# Editing a minibinder against a DUF222 protein

The target is a DUF222 domain-containing protein from Micromonosporaceae, possibly a single domain of it. The site is a mostly helical surface where hydrophobic side chains lie among charged ones.

Target sequence: MTYLRGEALMPANVLHQPRVAFDAARTLVDVCAADDIFAWYGDQLAAVLGPSYQRDLLATRTELTRSQRVDIRNIETGKWRVKLEDVLRTRADIAERLHHLTQSATTRLARE

Starting binder, a three-helix design of 75 residues: SDGETRRQASRLIESIREVYARFGVLDDEGAAMVAYVESLRDNENPTAAERRALVELTLRLHEYFIRILELLAAQ

A model of the two together, with the target as the first chain:
Amino acid sequence: MTYLRGEALMPANVLHQPRVAFDAARTLVDVCAADDIFAWYGDQLAAVLGPSYQRDLLATRTELTRSQRVDIRNIETGKWRVKLEDVLRTRADIAERLHHLTQSATTRLARE
Amino acid sequence: SDGETRRQASRLIESIREVYARFGVLDDEGAAMVAYVESLRDNENPTAAERRALVELTLRLHEYFIRILELLAAQ
């Protein structure tokens, strides 16, 4: 169950890890199209998860640019959701950092 | 087996899309999962990691489908 109406409240200091992973994946794919924040986001992602994730981010941006599939954004989002869920399963301590990065990126994408 | 996993993935995707067509219960998260599993199923030259991902994600997609059916039954 990925969405529950009105009653899925969590304490402010306890994050729901599958939601953190999906939000981060969706935002990450959006960032790949935002030239002015992509490098910043990549550096932050490497700081949180390690340099291999920054390399994977570059590969995703390349695939989003090169692919002619109409669903490529959904495919890359699904791929990143799996990657992030897997790392959060073993590294739950980074969930808050990843969540904060996602919020920062969302703010920058809105240009406020 | 690879063939069995591909057939399972195809049956699940078809079933999820049919339920969505009738009841409209497919969120963005589900859509992304279906798209990625379909791309893994259709890959003719998968890496070992892609083969493992298809097996794992087909099981996750099955769990997702069961949750959809439970949501519909609760209505």

Structures and outcomes alike come from computational prediction, with nothing measured in a laboratory.

At the start, the binder's second helix lies along target Asn74 to Val82, while its third helix reaches target Val82, Glu85 and Asp86. Each round edits the current lead, the best design so far.

## Round 1: Glu29Leu and Leu57Ile

What happens when Glu29Leu removes a charge and Leu57Ile reshapes a hydrophobic side chain?

Prediction: The pair ranks lower. Binder Glu29 originally touches target Phe22 and forms a salt bridge with Arg81, while binder Leu57 rests on target Val82. The variant cannot be placed reliably, and either edit could be responsible.

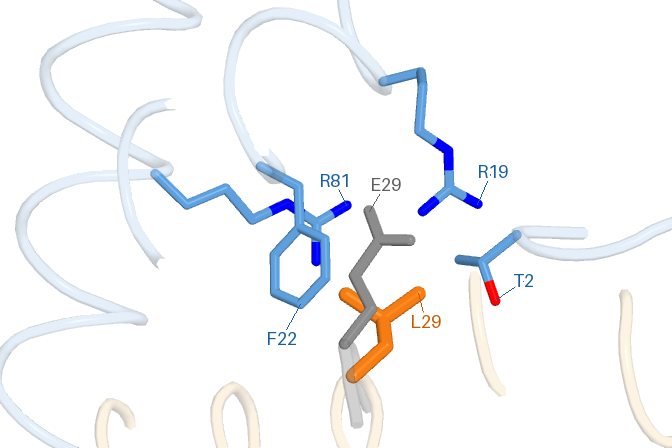
Glu29Leu near target Arg19, Phe22 and Arg81, with the old side chain gray, the new one orange and target residues blue. Each close-up shows one of several predicted models, with close polar atoms joined by dashes; the description keeps to bonds found in a majority of the models.

## Round 2: Asp27Asn and Ala35Ile

How does the second helix take Asp27Asn with Ala35Ile?

Prediction: Computed binding goes down sharply. Beforehand, binder Asp27 hydrogen-bonds to target Thr2, and binder Ala35 fits against target Asn74 and Ile75. No dependable pose remains. Isoleucine may crowd a spot suited to alanine, though the lost charge could also matter.

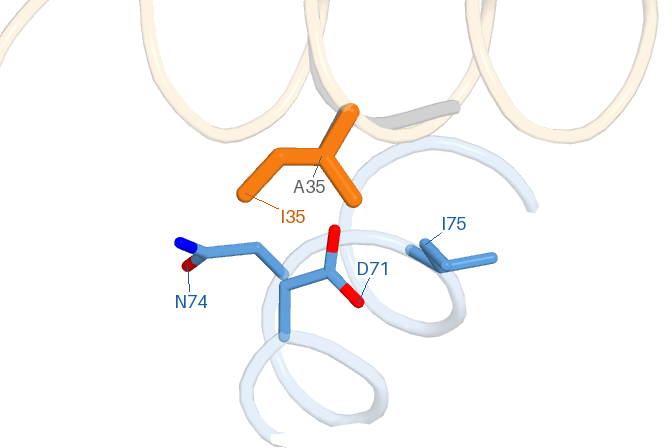
Ala35Ile beside target Asp71, Asn74 and Ile75.

## Round 3: Leu40Ile and Arg67Asn

What about Leu40Ile in the second helix and Arg67Asn in the third?

Prediction: These edits are predicted to be beneficial, and both enter the current lead. Neither position holds a steady target contact before or after, so the contacts leave the gain unexplained.

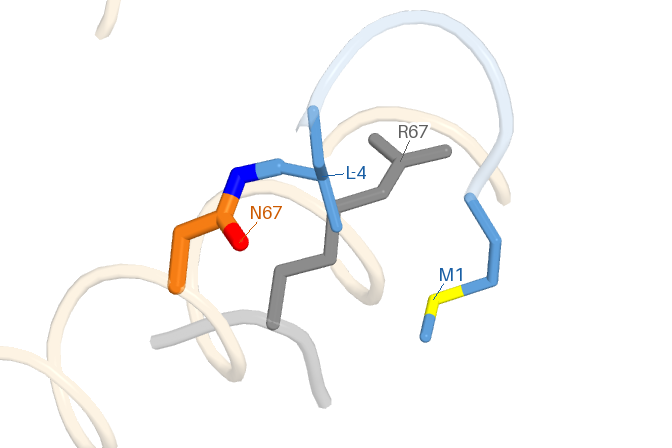
Arg67Asn with target Met1 and Leu4.

## Round 4: Ala31Glu and Ala53Ile

Suppose two alanines grow, through Ala31Glu and Ala53Ile: what follows?

Prediction: The variant ranks lower. Binder position 31 only grazes target Asn74 with either side chain, and binder position 53 loses its faint touch on target Val82. Binder Leu71 picks up target Arg5, but neither enlarged residue gains a firm partner.

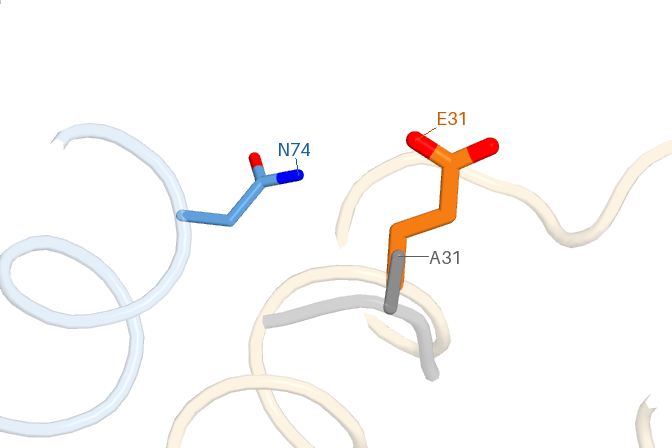
Ala31Glu beside target Asn74.

## Round 5: Arg60Phe

What does Arg60Phe do by trading a charge for a ring?

Prediction: The edit is predicted to be neutral. Binder Arg60 pairs with target Glu85 but sits near the like-charged Arg89. Phenylalanine merely brushes target Arg81, which loses its packing with binder Glu29. Relief from repulsion may offset the lost attraction.

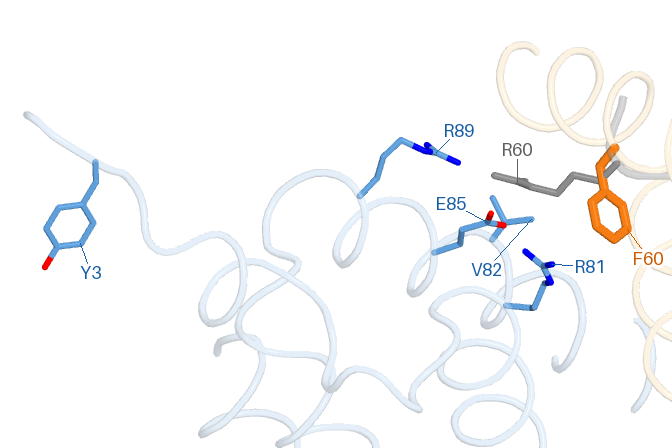
Arg60Phe among target Arg81, Glu85 and Arg89.

## Round 6: Leu26Pro

How does Leu26Pro fare in the loop before the second helix?

Prediction: Predicted affinity increases, and Pro26 joins the current lead. Neither side chain steadily contacts the target, but the pose shifts. Binder Asp28 meets target Phe22 and regains its salt bridge to Arg26, and binder Arg60 hydrogen-bonds to the backbone of target Val82. Binder Glu29 stops packing against target Arg81. Proline restricts the backbone, which may help position the neighboring helix.

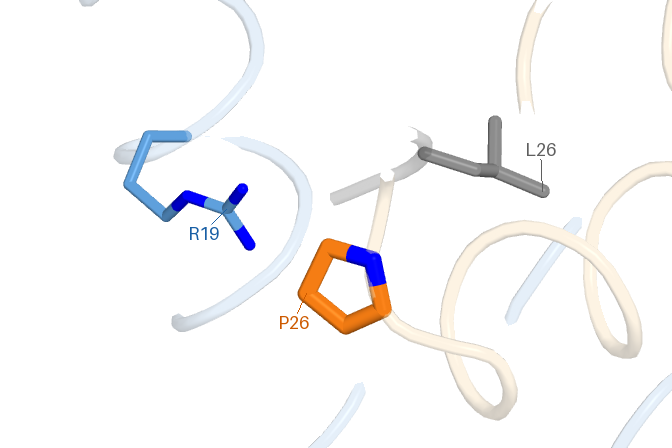
Leu26Pro near target Arg19.

## Round 7: Phe65Tyr

Does the hydroxyl added by Phe65Tyr matter?

Prediction: Computed binding stays about level. The pose moves, but neither ring at this third-helix position steadily engages the target.

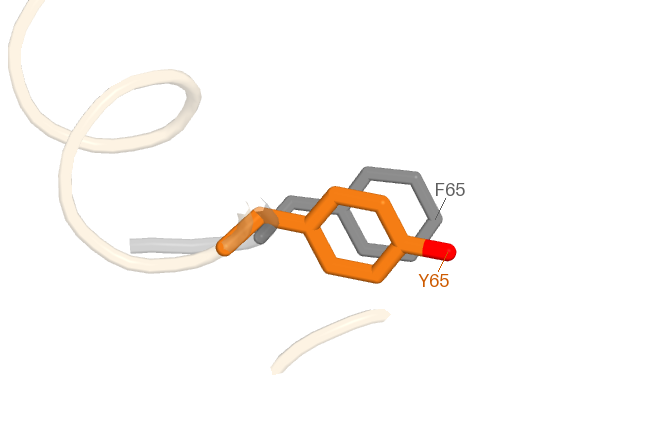
Phe65Tyr, with no target residue close enough to draw.

## Round 8: Leu57Lys and Asn67Arg

What if Leu57Lys and Asn67Arg add positive charges to the third helix?

Prediction: Predicted affinity is far lower. Binder Leu57 covers target Val82 in the current lead, while binder Asn67 has no steady partner. The variant has no trustworthy pose. Lysine plausibly suits the hydrophobic valine poorly, but restoring Arg67 also undoes part of round 3.

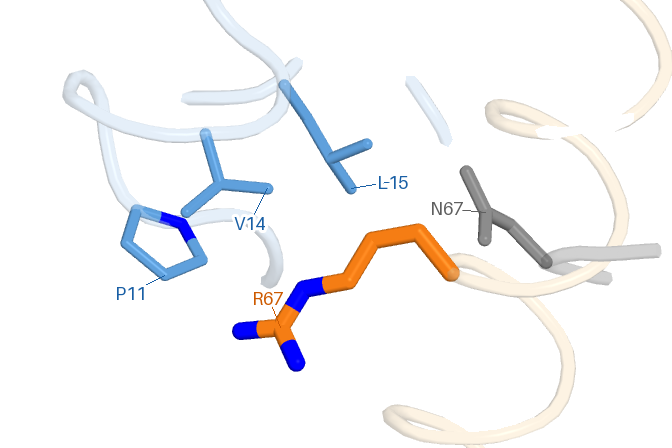
Asn67Arg with target Pro11, Val14 and Leu15.

## Round 9: Tyr36Lys and Leu57Ser

Where do Tyr36Lys and Leu57Ser take the design?

Prediction: It ranks far lower. Binder Tyr36 lies across target Gly78, Lys79 and Val82, sharing that valine with binder Leu57. Neither replacement keeps a steady contact, and the binder sits differently. Together, the ring and the leucine appear to form a hydrophobic anchor.

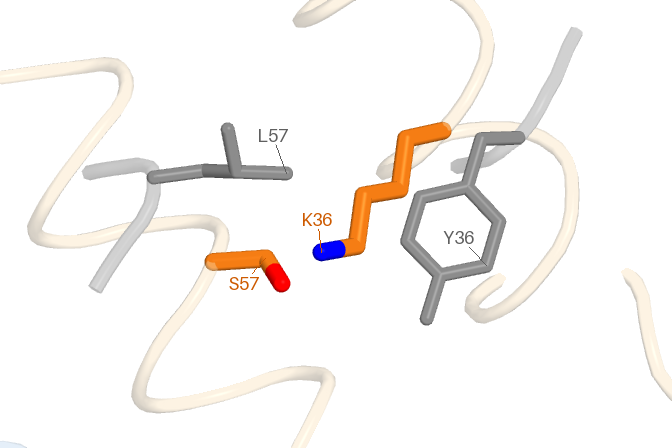
Close-up of Tyr36Lys and Leu57Ser.

## Round 10: Gly3Glu and Met33Ala

What comes of combining Gly3Glu with Met33Ala?

Prediction: Predicted affinity is about unchanged. Binder position 3 stays off the interface. Alanine gives up methionine's packing against target Arg81, but binder Glu29 takes over there, and binder Asp42 pairs with target Arg69. These gains may balance binder Arg60 losing its polar links to target Val82 and Asp86.

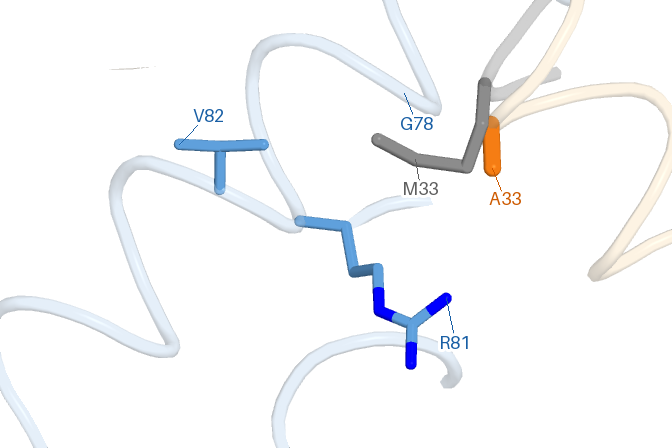
Met33Ala beside target Gly78, Arg81 and Val82.

## Round 11: Asp28Leu and Met33Asp

What happens when Asp28Leu and Met33Asp move an acid along the second helix?

Prediction: The pair is predicted to be strongly deleterious. Binder Asp28 contacts target Phe22 and pairs with Arg26, whereas leucine only skims both. Binder Asp33 replaces packing against target Arg81 with a salt bridge. As the pose shifts, binder Arg60 and Glu63 lose their bridges to target Asp86 and Arg89, and binder Glu56 nears the like-charged target Glu85. The new bridge apparently cannot repay these costs.

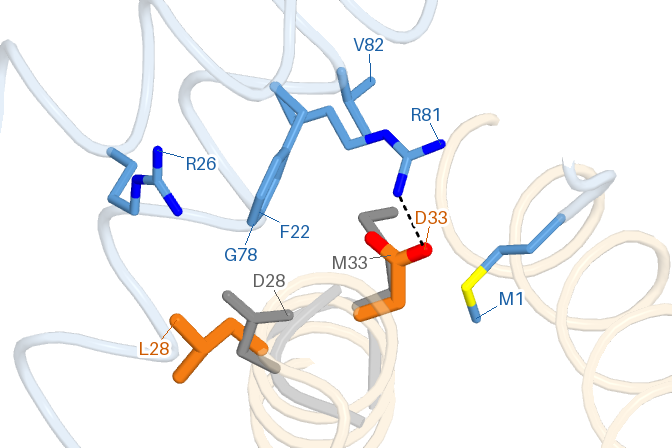
Met33Asp and Asp28Leu with target Phe22, Arg26 and Arg81.

## Round 12: Tyr36Arg and Glu56Leu

Which way do Tyr36Arg and Glu56Leu move the design?

Prediction: Computed binding goes down steeply. In a different pose, arginine keeps none of tyrosine's contacts with target Gly78, Lys79 and Val82. Leucine removes an acid near target Asp86 but hardly reaches target Asn74. As in round 9, the missing ring is a likely contributor.

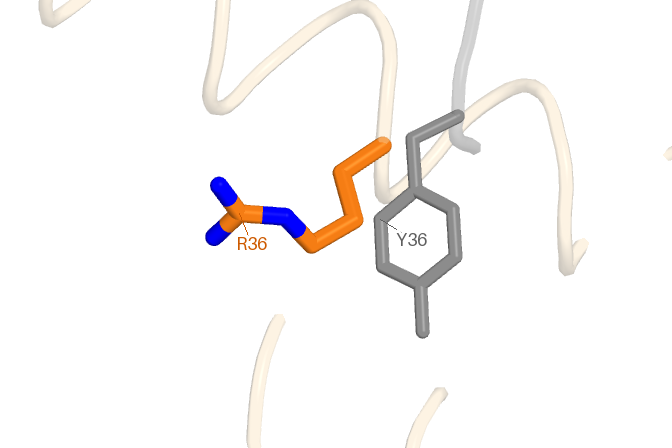
Close-up of Tyr36Arg.

## Round 13: Glu56His and Leu57Met

How do the neighboring edits Glu56His and Leu57Met fare?

Prediction: They rank about level with the current lead. Histidine replaces a like-charge encounter with hydrogen bonds to target Asp86 and Arg89, and methionine still covers target Val82. The shifted pose brings binder Ile68 onto target Leu4 but breaks binder Arg60's polar links to target Val82 and Asp86, perhaps an even trade.

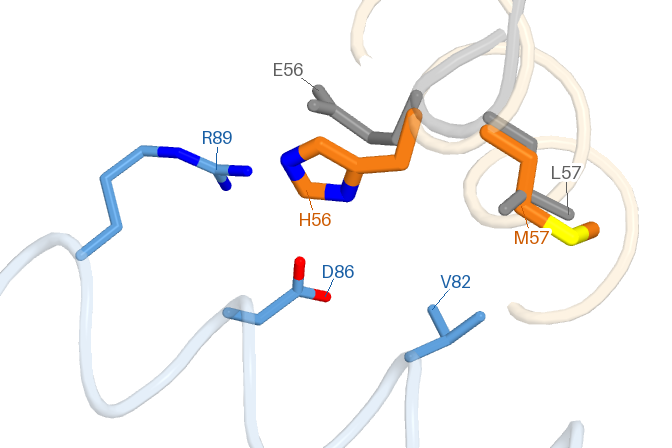
Glu56His and Leu57Met with target Val82, Asp86 and Arg89.

## Round 14: Asp28Leu and Arg60Ile

What if Asp28Leu and Arg60Ile make two charged positions hydrophobic?

Prediction: Predicted affinity decreases greatly. In the current lead, binder Asp28 pairs with target Arg26, and binder Arg60 with target Asp86. The variant finds no reliable placement. Since position 60 tolerates phenylalanine in round 5, suspicion leans toward Asp28Leu, though that edit is not isolated.

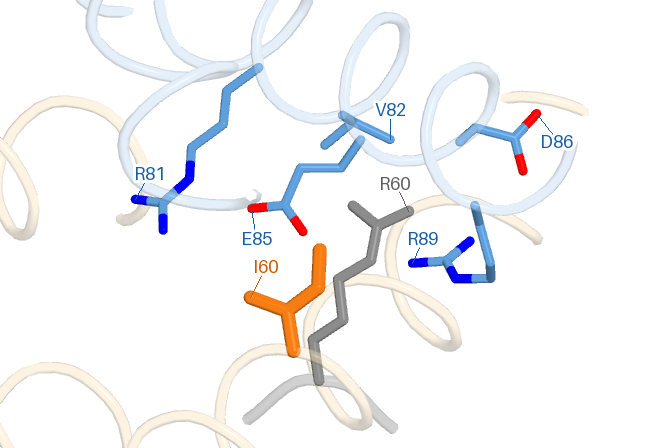
Arg60Ile among target Val82, Glu85, Asp86 and Arg89.

## Round 15: Arg22Glu

What does the charge reversal Arg22Glu do in the first helix?

Prediction: It is predicted to be neutral. Neither side chain has a steady target partner. The pose shifts, with binder Leu71 reaching target Met10 and binder Arg60 losing its hydrogen bond to target Val82.

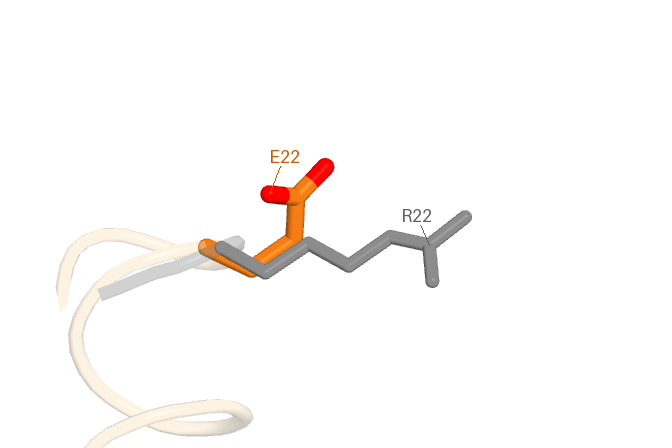
Arg22Glu, with no target residue near enough to show.

## Round 16: Gly3Leu and Pro46Leu

What follows from Gly3Leu in the first helix and Pro46Leu in the loop before the third?

Prediction: Predicted affinity is far higher, and both edits join the current lead. Neither position steadily touches the target before or after. In the shifted pose, binder Ala32, Leu57 and Leu61 gain packing against target Asn74, Asp86 and Val82, respectively, and binder Glu56 no longer sits close to target Asp86. Binder Asp28 leaves target Phe22, and binder Arg60 loses its backbone hydrogen bond. The effect seems indirect, perhaps through how the helices settle, and neither edit can claim it alone.

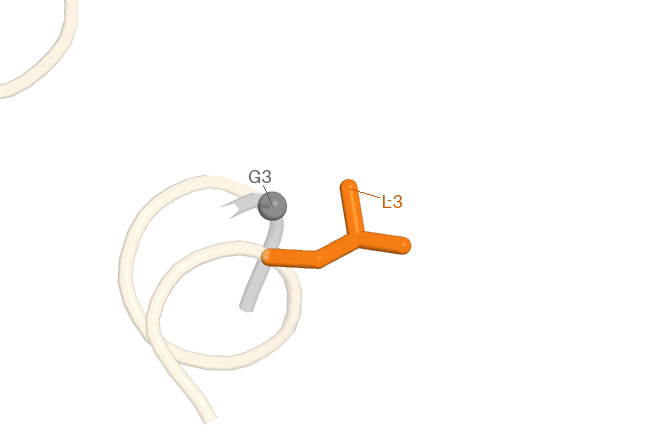
Close-up of Gly3Leu.

## Round 17: Ala21Arg and Ala48Asp

Do the charges added by Ala21Arg and Ala48Asp make a difference?

Prediction: The ranking is about the same. These first- and third-helix positions lack steady target contacts in either form, which may explain their tolerance.

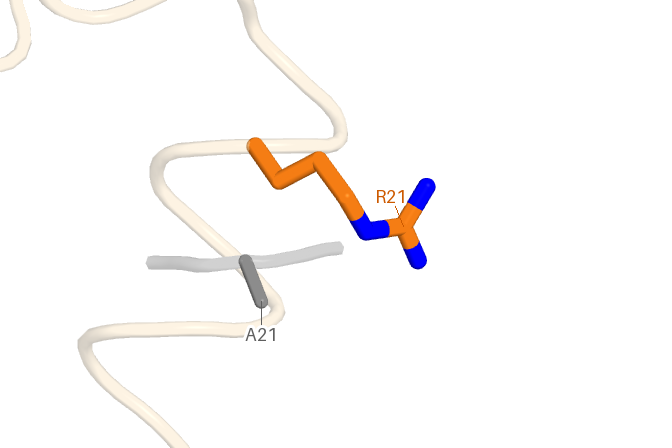
Ala21Arg, with no target residue within drawing distance.

## Round 18: Phe65Tyr

How does Phe65Tyr behave in the current lead?

Prediction: Computed binding again holds steady. Binder Phe65 now rests against target Pro18, and tyrosine does the same, suggesting that the hydroxyl adds little. Elsewhere, binder Leu61 loses its packing with target Asp86.

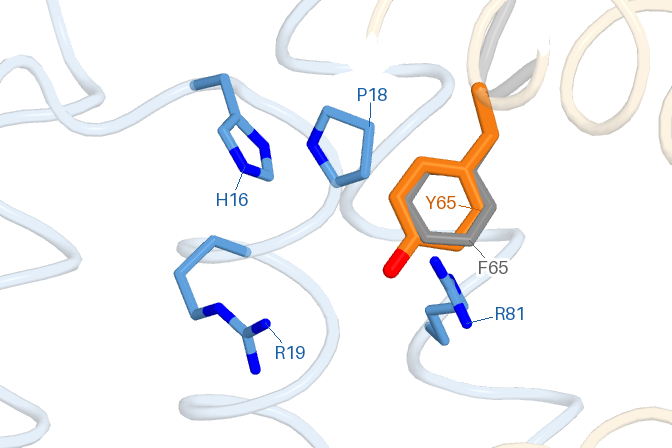
Phe65Tyr near target His16, Pro18, Arg19 and Arg81.

## The overall best design

The round 16 design ranks far higher than the start and has a confidently predicted interface. It carries Gly3Leu, Leu26Pro, Leu40Ile, Pro46Leu and Arg67Asn.

Final sequence: SDLETRRQASRLIESIREVYARFGVPDDEGAAMVAYVESIRDNENLTAAERRALVELTLRLHEYFINILELLAAQ

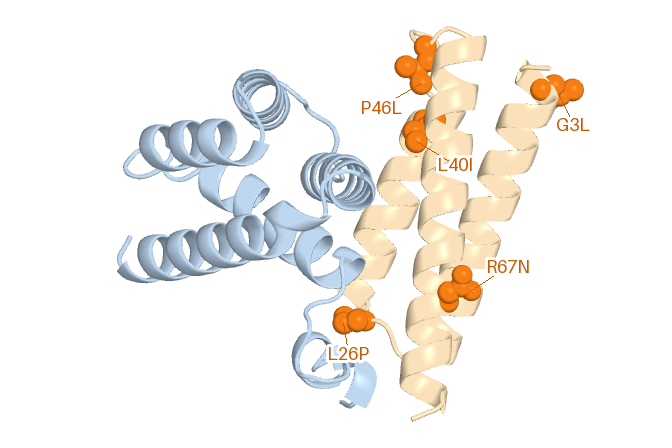
The final complex, with the target pale blue, the binder pale orange and side chains that differ from the start as orange spheres.

## What does this target want?

The predictions favor hydrophobic cover around target Val82: an aromatic ring at binder position 36 and leucine, or possibly methionine, at 57, joined by Leu61. Small binder residues at 32, 35 and 39 fit against target Asn74, Ile75 and Thr77. Acids at binder positions 28 and 29 meet target Arg26 and Arg19. In the final model, binder Tyr64, Phe65 and Ile68 also gather around target Pro18, while binder Tyr20 and Met33 engage target Arg81.

The predictions disfavor positive charges at binder position 36, polar residues at 57, leucine at 28 or 29, and extra bulk at 35, although each warning rests on paired edits. Every predicted gain comes from positions without steady target contacts, which favors preserving the contact residues while varying the loops and helices that support them.